Designing a nanobody against an RNA 2',3'-cyclic phosphodiesterase

The target is an RNA 2',3'-cyclic phosphodiesterase from Nitrososphaerota, or possibly one domain of it. Its binding site combines aromatic side chains on strands, a glycine-rich loop and scattered arginines.

Target sequence: MGESRMKRELIRTFIAVDFDNPAIVSKVQDVQRELINSGIAMKPVEPQNLHVTLWFLGEIDQGRLNLVLENAGKVVFKPFDLKVEGVGYFPGGSRINVIWLGIKDPENGLKNILDQLLKKLTKLGFRYDERGFTPHLTIGRVKFIRDKQSAIQKLNKLRDLYFGEQHVDSFKVKKSTLTSRGPIYTDLLVVRAEGV

Starting nanobody (VHH) sequence: EVQLVESGGGVVQPGRSLRLSCAASGFTLSDYEMHWVRQAPGKGLEWIGNIYKDGSTDYNPSLKSLVTISRDDSTNTLYLQMNSLRAEDTAIYYCARIYDDGVDYFYDYWGKGTLVTVSS

A model of the two together, with the target as the first chain:
């Protein structure tokens, strides 16, 4: 009788790896300033919000969230490093809405985590669409560009810039709460690598 | 359940026009920024253009004179009109919905695609 009343709350949920290496953060801030000074009016992503999303689950009810938490908690992995290199933008061509950094996974650490999540979650009805997945680290949301051609030339010159390596010893299930000032991300679960 | 279903593809002769449809269910199209993207055989994804919540549009400059994006809110359907089709327009065409919370901005749902083959 009361079961249906509990299913009306939806939680915007995603699975991510945070990026907090101080050397990378410092270089990200240098590039953010360089791009802003060149005439790209953008909102820079704050250091504490730098992350790579592995799986955006969308708005799910508490029961489905509990399944995510239970199954993500069973993922077992060793610590690994990600390479952060290259500057790009989305969606592309003349349209620059997001500026991002490329992520390389030479140890297949992200791939291993994702493969385990796929095995556990897709059989439970969670969908994953590989067509749009390329690991990336968003560094800015573009508001306005005075000279798009100049901005594209600037971004193209940065396309091979190396930022460093991020050590990964955990991933997180996060909730996103939209507020009038933007989203607030809350860690619902921290899944640590073995020996951490 | 959010779904996007593209249709209207097929084999078409060069120089002809074609209109693709994207039927949306589980959400209201006018609440989201919507994009058309395509993938030619052996190539990466190419952004064609988008329609904003307010109905205004933006296009890839290389395609701007050849394509028009529109939306019919009464049928919750997105359209891509393509004119003067060429062999290089052969691709799978997708519609995609933008997730935008002011920080994150990415395609959160894609259609299955509709194949357009431009061939004599």
């Amino acid at each position: 009788m009361g079961e249906s009343r509990m299913k009306r709350e939806l939680i915007r949920t995603f699975i991510a790896v945070d990026f907090d290496n101080p050397a990378i953060v410092s270089k990200v801030q240098d590039v953010q300033r360089e791009l802003i000074n060149s005439g790209i009016a953008m909102k820079p992503v704050e250091p504490q919000n730098l992350h790579v999303t592995l799986w955006f689950l969308g708005e799910i009810d508490q029961g489905r969230l509990n399944l995510v938490l239970e199954n993500a908690g069973k993922v077992v992995f060793k610590p690994f490093d990600l390479k952060v290199e290259g500057v790009g933008y989305f969606p592309g061509g003349s349209r620059i809405n997001v500026i991002w950094l490329g992520i390389k996974d030479p140890e297949n650490g992200l791939k291993n985590i994702l493969d385990q999540l796929l095995k556990k979650l897709t059989k439970l009805g969670f969908r994953y669409d590989e067509r749009g997945f390329t690991p990336h680290l968003t560094i800015g949301r573009v508001k306005f560009i005075r000279d798009k051609q100049s901005a594209i030339q600037k971004l193209n010159k940065l396309r091979d810039l190396y930022f460093g390596e991020q050590h990964v010893d955990s991933f997180k299930v996060k909730k996103s709460t939209l507020t009038s000032r933007g989203p607030i991300y809350t860690d619902l679960l921290v899944v640590r690598a073995e020996g951490v | 359940e959010v779904q996007l279903v593209e249709s209207g593809g097929g084999v078409v002769q060069p120089g002809r026009s074609l209109r693709l449809s994207c039927a949306a269910s589980g959400f209201t199209l006018s609440d989201y920024e919507m994009h058309w993207v395509r993938q030619a055989p052996g190539k990466g994804l190419e952004w064609i253009g988008n329609i904003y919540k307010d109905g205004s549009t933006d296009y890839n400059p290389s395609l701007k004179s050849l394509v028009t994006i529109s939306r019919d809110d009464s049928t919750n359907t997105l359209y891509l009109q393509m004119n003067s089709l060429r062999a290089e327009d052969t691709a799978i065409y997708y519609c995609a919905r933008i997730y935008d919370d002011g920080v994150d901005y990415f395609y959160d749902y894609w259609g299955k695609g509709t194949l357009v083959t431009v061939s004599s």

None of these binders has been made or assayed, so all structures and binding effects are computed predictions. Numbering runs sequentially along each chain, without an antibody scheme. Each round mutates the current lead, the best design so far.

1. What does p.Ile98Met do in the binder's CDR3 loop? It is predicted to be deleterious. Isoleucine only grazes target Phe90, whereas methionine rests against it, but binder Pro61 loses contact with target Ser94. The closer local fit may come at a cost elsewhere.

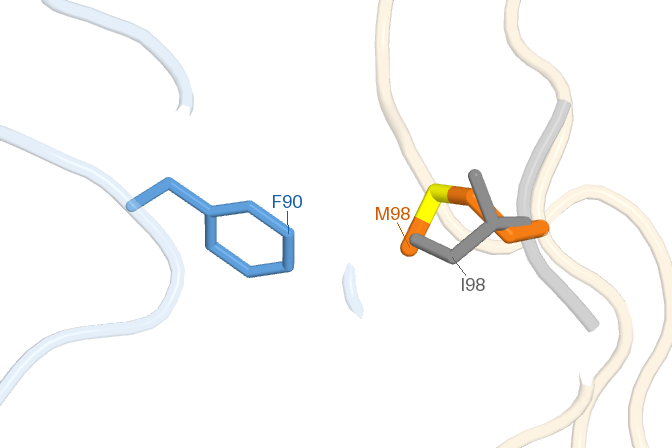
The p.Ile98Met mutation, with the old side chain in gray, the new one in orange and target Phe90 in blue. These views use one predicted model apiece and draw its polar contacts as dashes; the description keeps to bonds found in a majority of the models.

2. How does p.Tyr105Val fare in CDR3? Predicted binding is weaker. Tyrosine lies against target Phe90, Asn97, Val98 and Arg141, and hydrogen-bonds to Asn97. The short, nonpolar valine keeps the other neighbors but loses Asn97, a plausible cause of the decline. Binder Pro61 also leaves target Ser94.

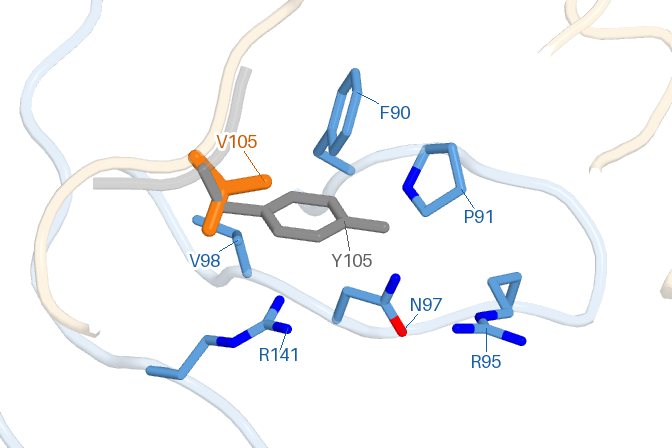
The p.Tyr105Val mutation among target Phe90, Asn97, Val98 and Arg141.

3. What about p.Tyr105Gln at the same position? This is predicted to be neutral, and the starting design remains the current lead. Glutamine gives up target Val98 and Arg141 but keeps Phe90 and the hydrogen bond to Asn97, while binder Asp104 gains one to target Thr138. Compared with valine, this suggests that reach and polarity can stand in for the ring.

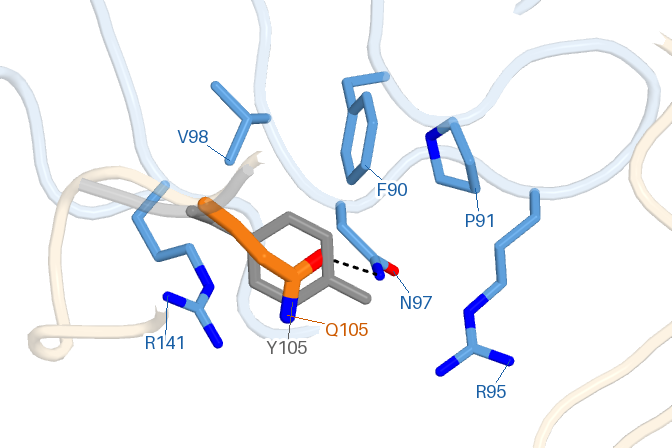
The p.Tyr105Gln mutation among target Phe90, Asn97, Val98 and Arg141.

4. What follows from p.Gly102Trp in CDR3? The mutation is predicted to be deleterious. Glycine hardly meets target Arg141, and tryptophan only brushes Lys43 and Arg141, although binder Val103 gains contact with target Tyr185. These contacts do not explain the loss; the loop may need glycine's flexibility.

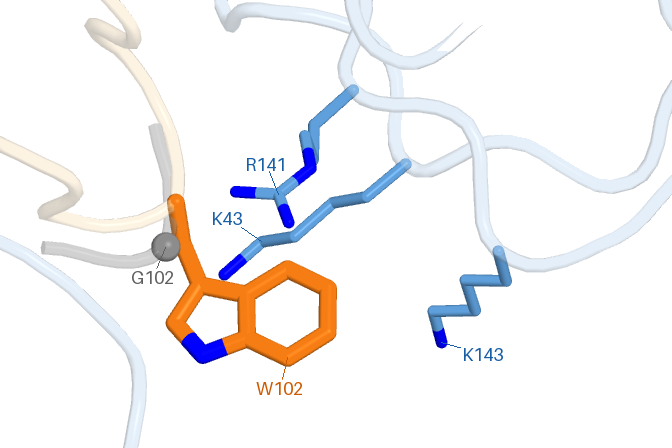
The p.Gly102Trp mutation near target Lys43, Arg141 and Lys143.

5. How does p.Asp104Phe in CDR3 affect the design? Predicted binding is stronger, and this becomes the current lead. Aspartate's hydrogen bond to target Tyr185 gives way to packing against Phe14 and Phe56, an aromatic patch that probably suits a nonpolar ring. Nearby, binder Asp101 trades target Pro183 for a salt bridge with Arg12, binder Tyr99 leaves that arginine, and binder Val103 reaches target Leu178.

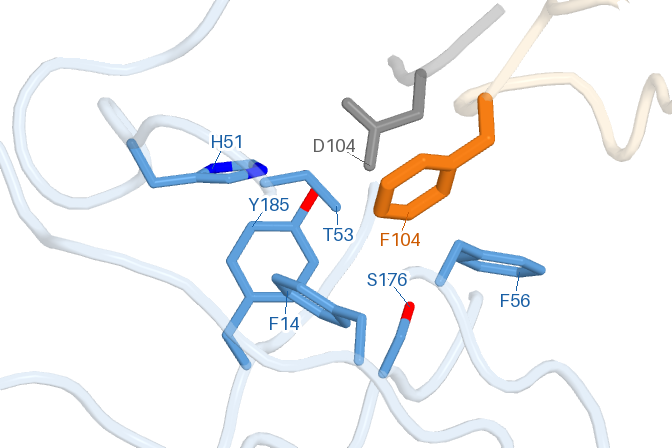
The p.Asp104Phe mutation beside target Phe14, Phe56 and Tyr185.

6. What is the effect of p.Tyr109Gln in CDR3? It weakens predicted binding. Tyrosine both lies against target Arg127 and hydrogen-bonds to it, while glutamine scarcely reaches it. A broad ring seems to support this arginine better than a flexible amide does.

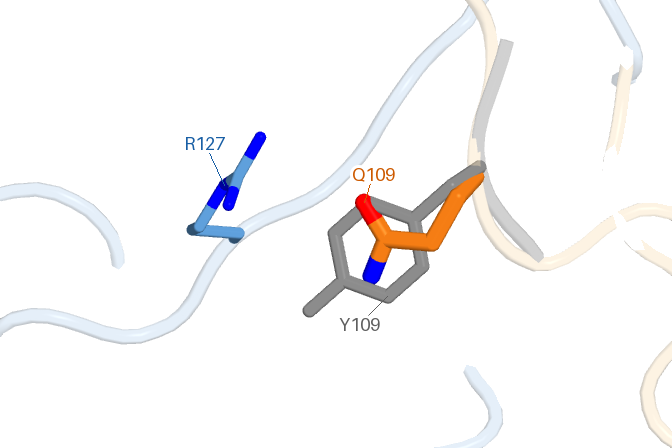
The p.Tyr109Gln mutation beside target Arg127.

7. In CDR2, how does p.Tyr52Trp compare with the current lead? Predicted binding is weaker. Tryptophan stays against target Arg95 but lacks tyrosine's hydrogen bond to it. Either the lost bond or the bulkier ring could be responsible, and this round cannot separate them.

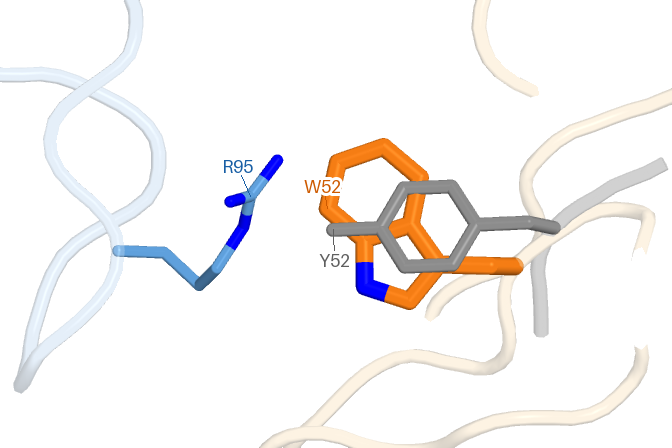
The p.Tyr52Trp mutation beside target Arg95.

8. What happens with p.Asp108Thr in CDR3? It is predicted to be strongly deleterious. Asp108 makes a backbone hydrogen bond with target Arg127, whereas threonine has no lasting contact with the target, and binder Ile98 slips off target Phe90. Since the lost bond involves backbone, the branched threonine may act by changing the loop's shape.

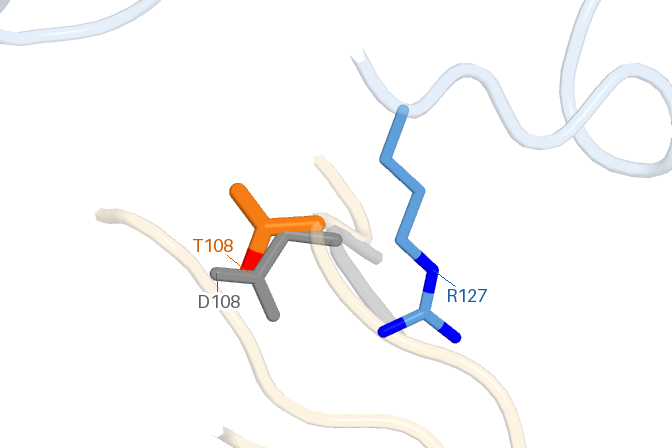
The p.Asp108Thr mutation near target Arg127.

9. Where does p.Phe104His in CDR3 leave the design? Predicted binding is much weaker. Histidine exchanges target Phe14 and Phe56 for His51 and Tyr185, hydrogen-bonding to the latter. Binder Asp101 loses its salt bridge to target Arg12 as binder Tyr99 returns there, and binder Val103 leaves target Leu178. The polar ring thus undoes much of round 5, and its hydrogen bond apparently cannot compensate.

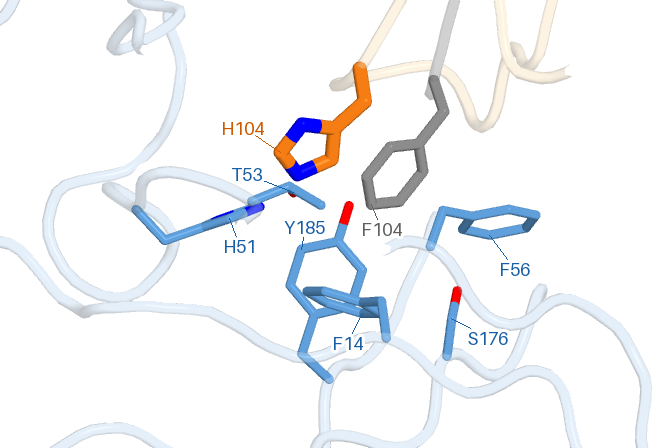
The p.Phe104His mutation among target Phe14, His51, Phe56 and Tyr185.

10. What does p.Tyr107Met do in CDR3? This mutation is predicted to be deleterious. Both side chains touch target Phe90, but with methionine, binder Asn50 and Tyr105 lose hydrogen bonds to target Arg95, and binder Ile98 loses target Phe90. The rigid tyrosine may help hold its neighbors in place.

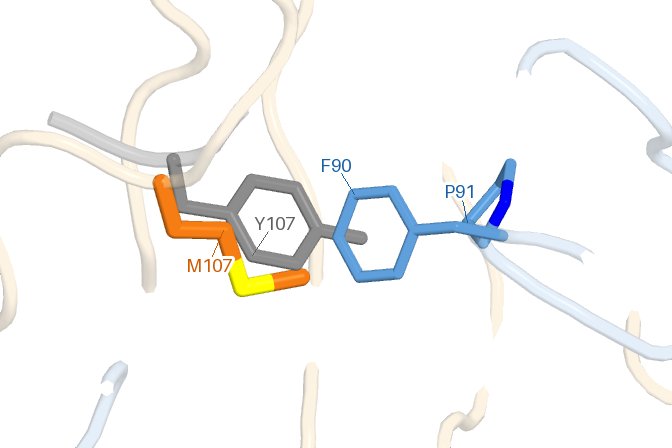
The p.Tyr107Met mutation near target Phe90 and Pro91.

11. Next door in CDR3, how does p.Phe106Val fare? Binding is predicted to be weaker. Both residues sit against target Phe56, so the contacts offer no clear explanation. Valine may simply cover less of that ring than phenylalanine does.

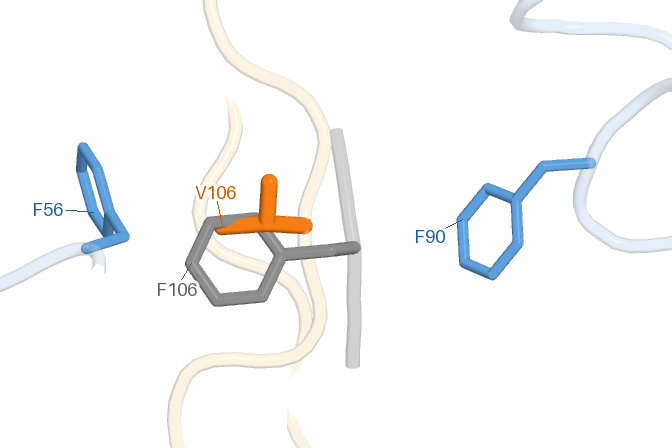
The p.Phe106Val mutation near target Phe56 and Phe90.

12. What comes of p.Val103Leu in CDR3? It is predicted to be strongly deleterious. Valine fits against target Leu178 and Pro183, while leucine keeps only Pro183, and binder Phe104 gains contact with target Tyr185. The longer side chain may fit poorly, though these small shifts hardly account for so large an effect.

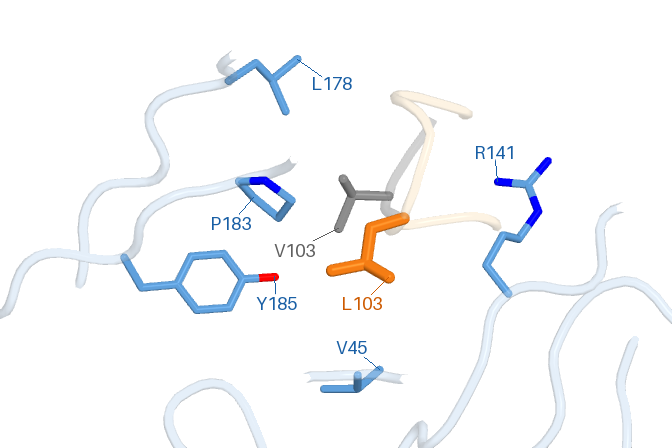
The p.Val103Leu mutation near target Leu178, Pro183 and Tyr185.

13. And p.Val103Asp at the same position? Predicted binding is about unchanged, and the current lead keeps valine. Aspartate also retains target Pro183 and loses Leu178, but adds a hydrogen bond to Tyr185 that may compensate. Losing Leu178 therefore need not be costly, and a compact side chain may matter more here than a hydrophobic one.

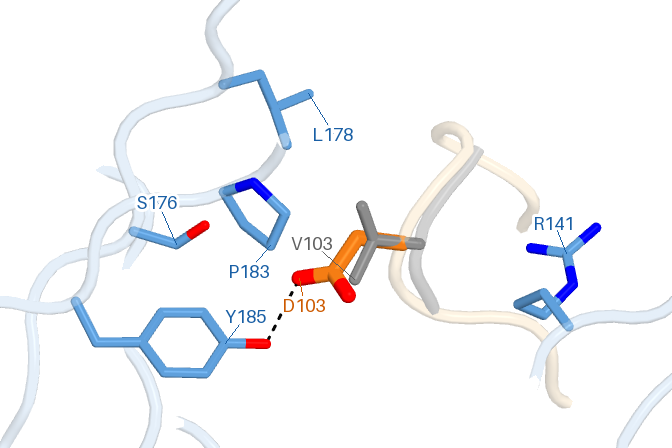
The p.Val103Asp mutation near target Leu178, Pro183 and Tyr185.

14. What is the effect of p.Asp58Asn in CDR2? It is predicted to be beneficial and joins Phe104 in the current lead. Aspartate by now only skims target Arg95, whereas asparagine rests against it and hydrogen-bonds to the backbone of target Gly92. Unlike a carboxylate, an amide can donate a hydrogen bond, which may suit this loop's exposed backbone. The wider interface shifts too, and may contribute: binder Glu33, Trp47 and Asn50 release target Arg95, binder Tyr99 and Gly102 gain hydrogen bonds to target Arg12 and Arg141 respectively, and binder Trp110 meets target Gly132.

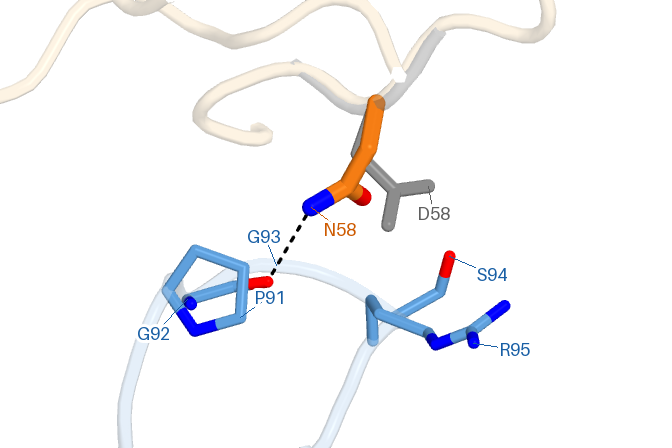
The p.Asp58Asn mutation beside target Gly92, Ser94 and Arg95, with the old binder superimposed on the new pose.

15. How does p.Phe104Tyr in CDR3 affect the design? Predicted binding is far weaker. Tyrosine keeps target Phe56 and hydrogen-bonds to His51 and Thr53, but loses Phe14. Binder Glu33, Trp47 and Asn50 return to target Arg95, while binder Trp47 and Asn58 lose their hold on the target loop's glycines. As with aspartate and histidine, a polar group appears to steer this side chain away from target Phe14.

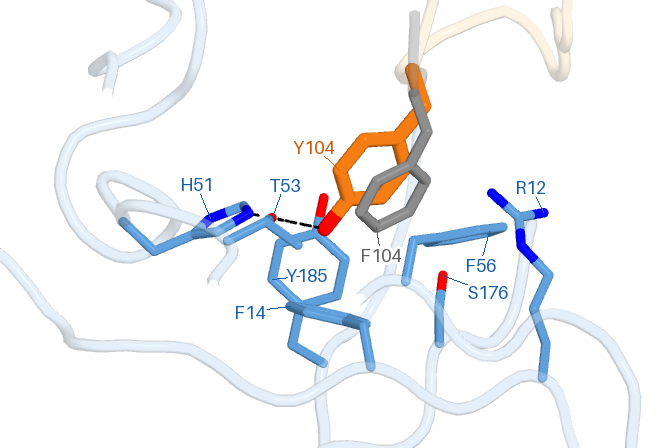
The p.Phe104Tyr mutation among target Phe14, His51, Thr53 and Phe56.

16. What happens with p.Tyr52Phe in CDR2? The mutation is predicted to be beneficial and is carried forward. At this stage tyrosine touches target Arg95 without a hydrogen bond, and phenylalanine keeps that contact while adding Pro91. Binder Phe104 also gains target Arg12, though binder Gly102 loses its bond to target Arg141. Removing the hydroxyl probably lets the ring settle against the proline, which tryptophan did not do in the earlier lead.

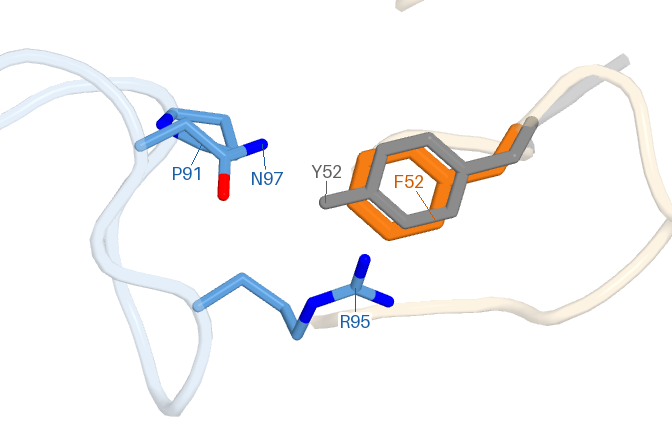
The p.Tyr52Phe mutation beside target Pro91, Arg95 and Asn97.

The best design overall combines p.Tyr52Phe, p.Asp58Asn and p.Asp104Phe. Its predicted binding is much stronger than that of the starting nanobody, and its interface is modelled with confidence.

Final nanobody sequence: EVQLVESGGGVVQPGRSLRLSCAASGFTLSDYEMHWVRQAPGKGLEWIGNIFKDGSTNYNPSLKSLVTISRDDSTNTLYLQMNSLRAEDTAIYYCARIYDDGVFYFYDYWGKGTLVTVSS

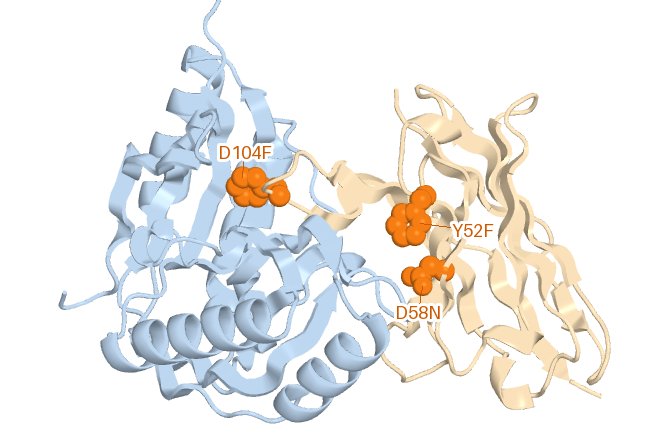
The whole final complex, with the target in pale blue, the binder in pale orange and the side chains that differ from the start as orange spheres.

The predictions favor a nonpolar aromatic ring at binder position 104, set against target Phe14, Phe56 and Arg12. In CDR2 they favor phenylalanine at 52, against target Pro91 and Arg95, and a neutral amide at 58 that hydrogen-bonds to target Gly92 and Ser94.

Within CDR3, they favor keeping the rings of Phe106, Tyr107 and Tyr109, along with Ile98, Gly102 and especially Asp108. Position 103 accepts a compact valine or aspartate, and position 105 a tyrosine or glutamine. In the final model, binder Asp100 and Asp101 form salt bridges with target Arg141 and Arg12, and framework Trp47 and Trp110 cover the regions around target Pro91 and Arg131, though no round probes these binder positions.

The predictions weigh most heavily against polar rings at 104, leucine at 103 and threonine at 108. They also disfavor tryptophan at 52 or 102, methionine at 98 or 107, valine at 105 or 106, and glutamine at 109.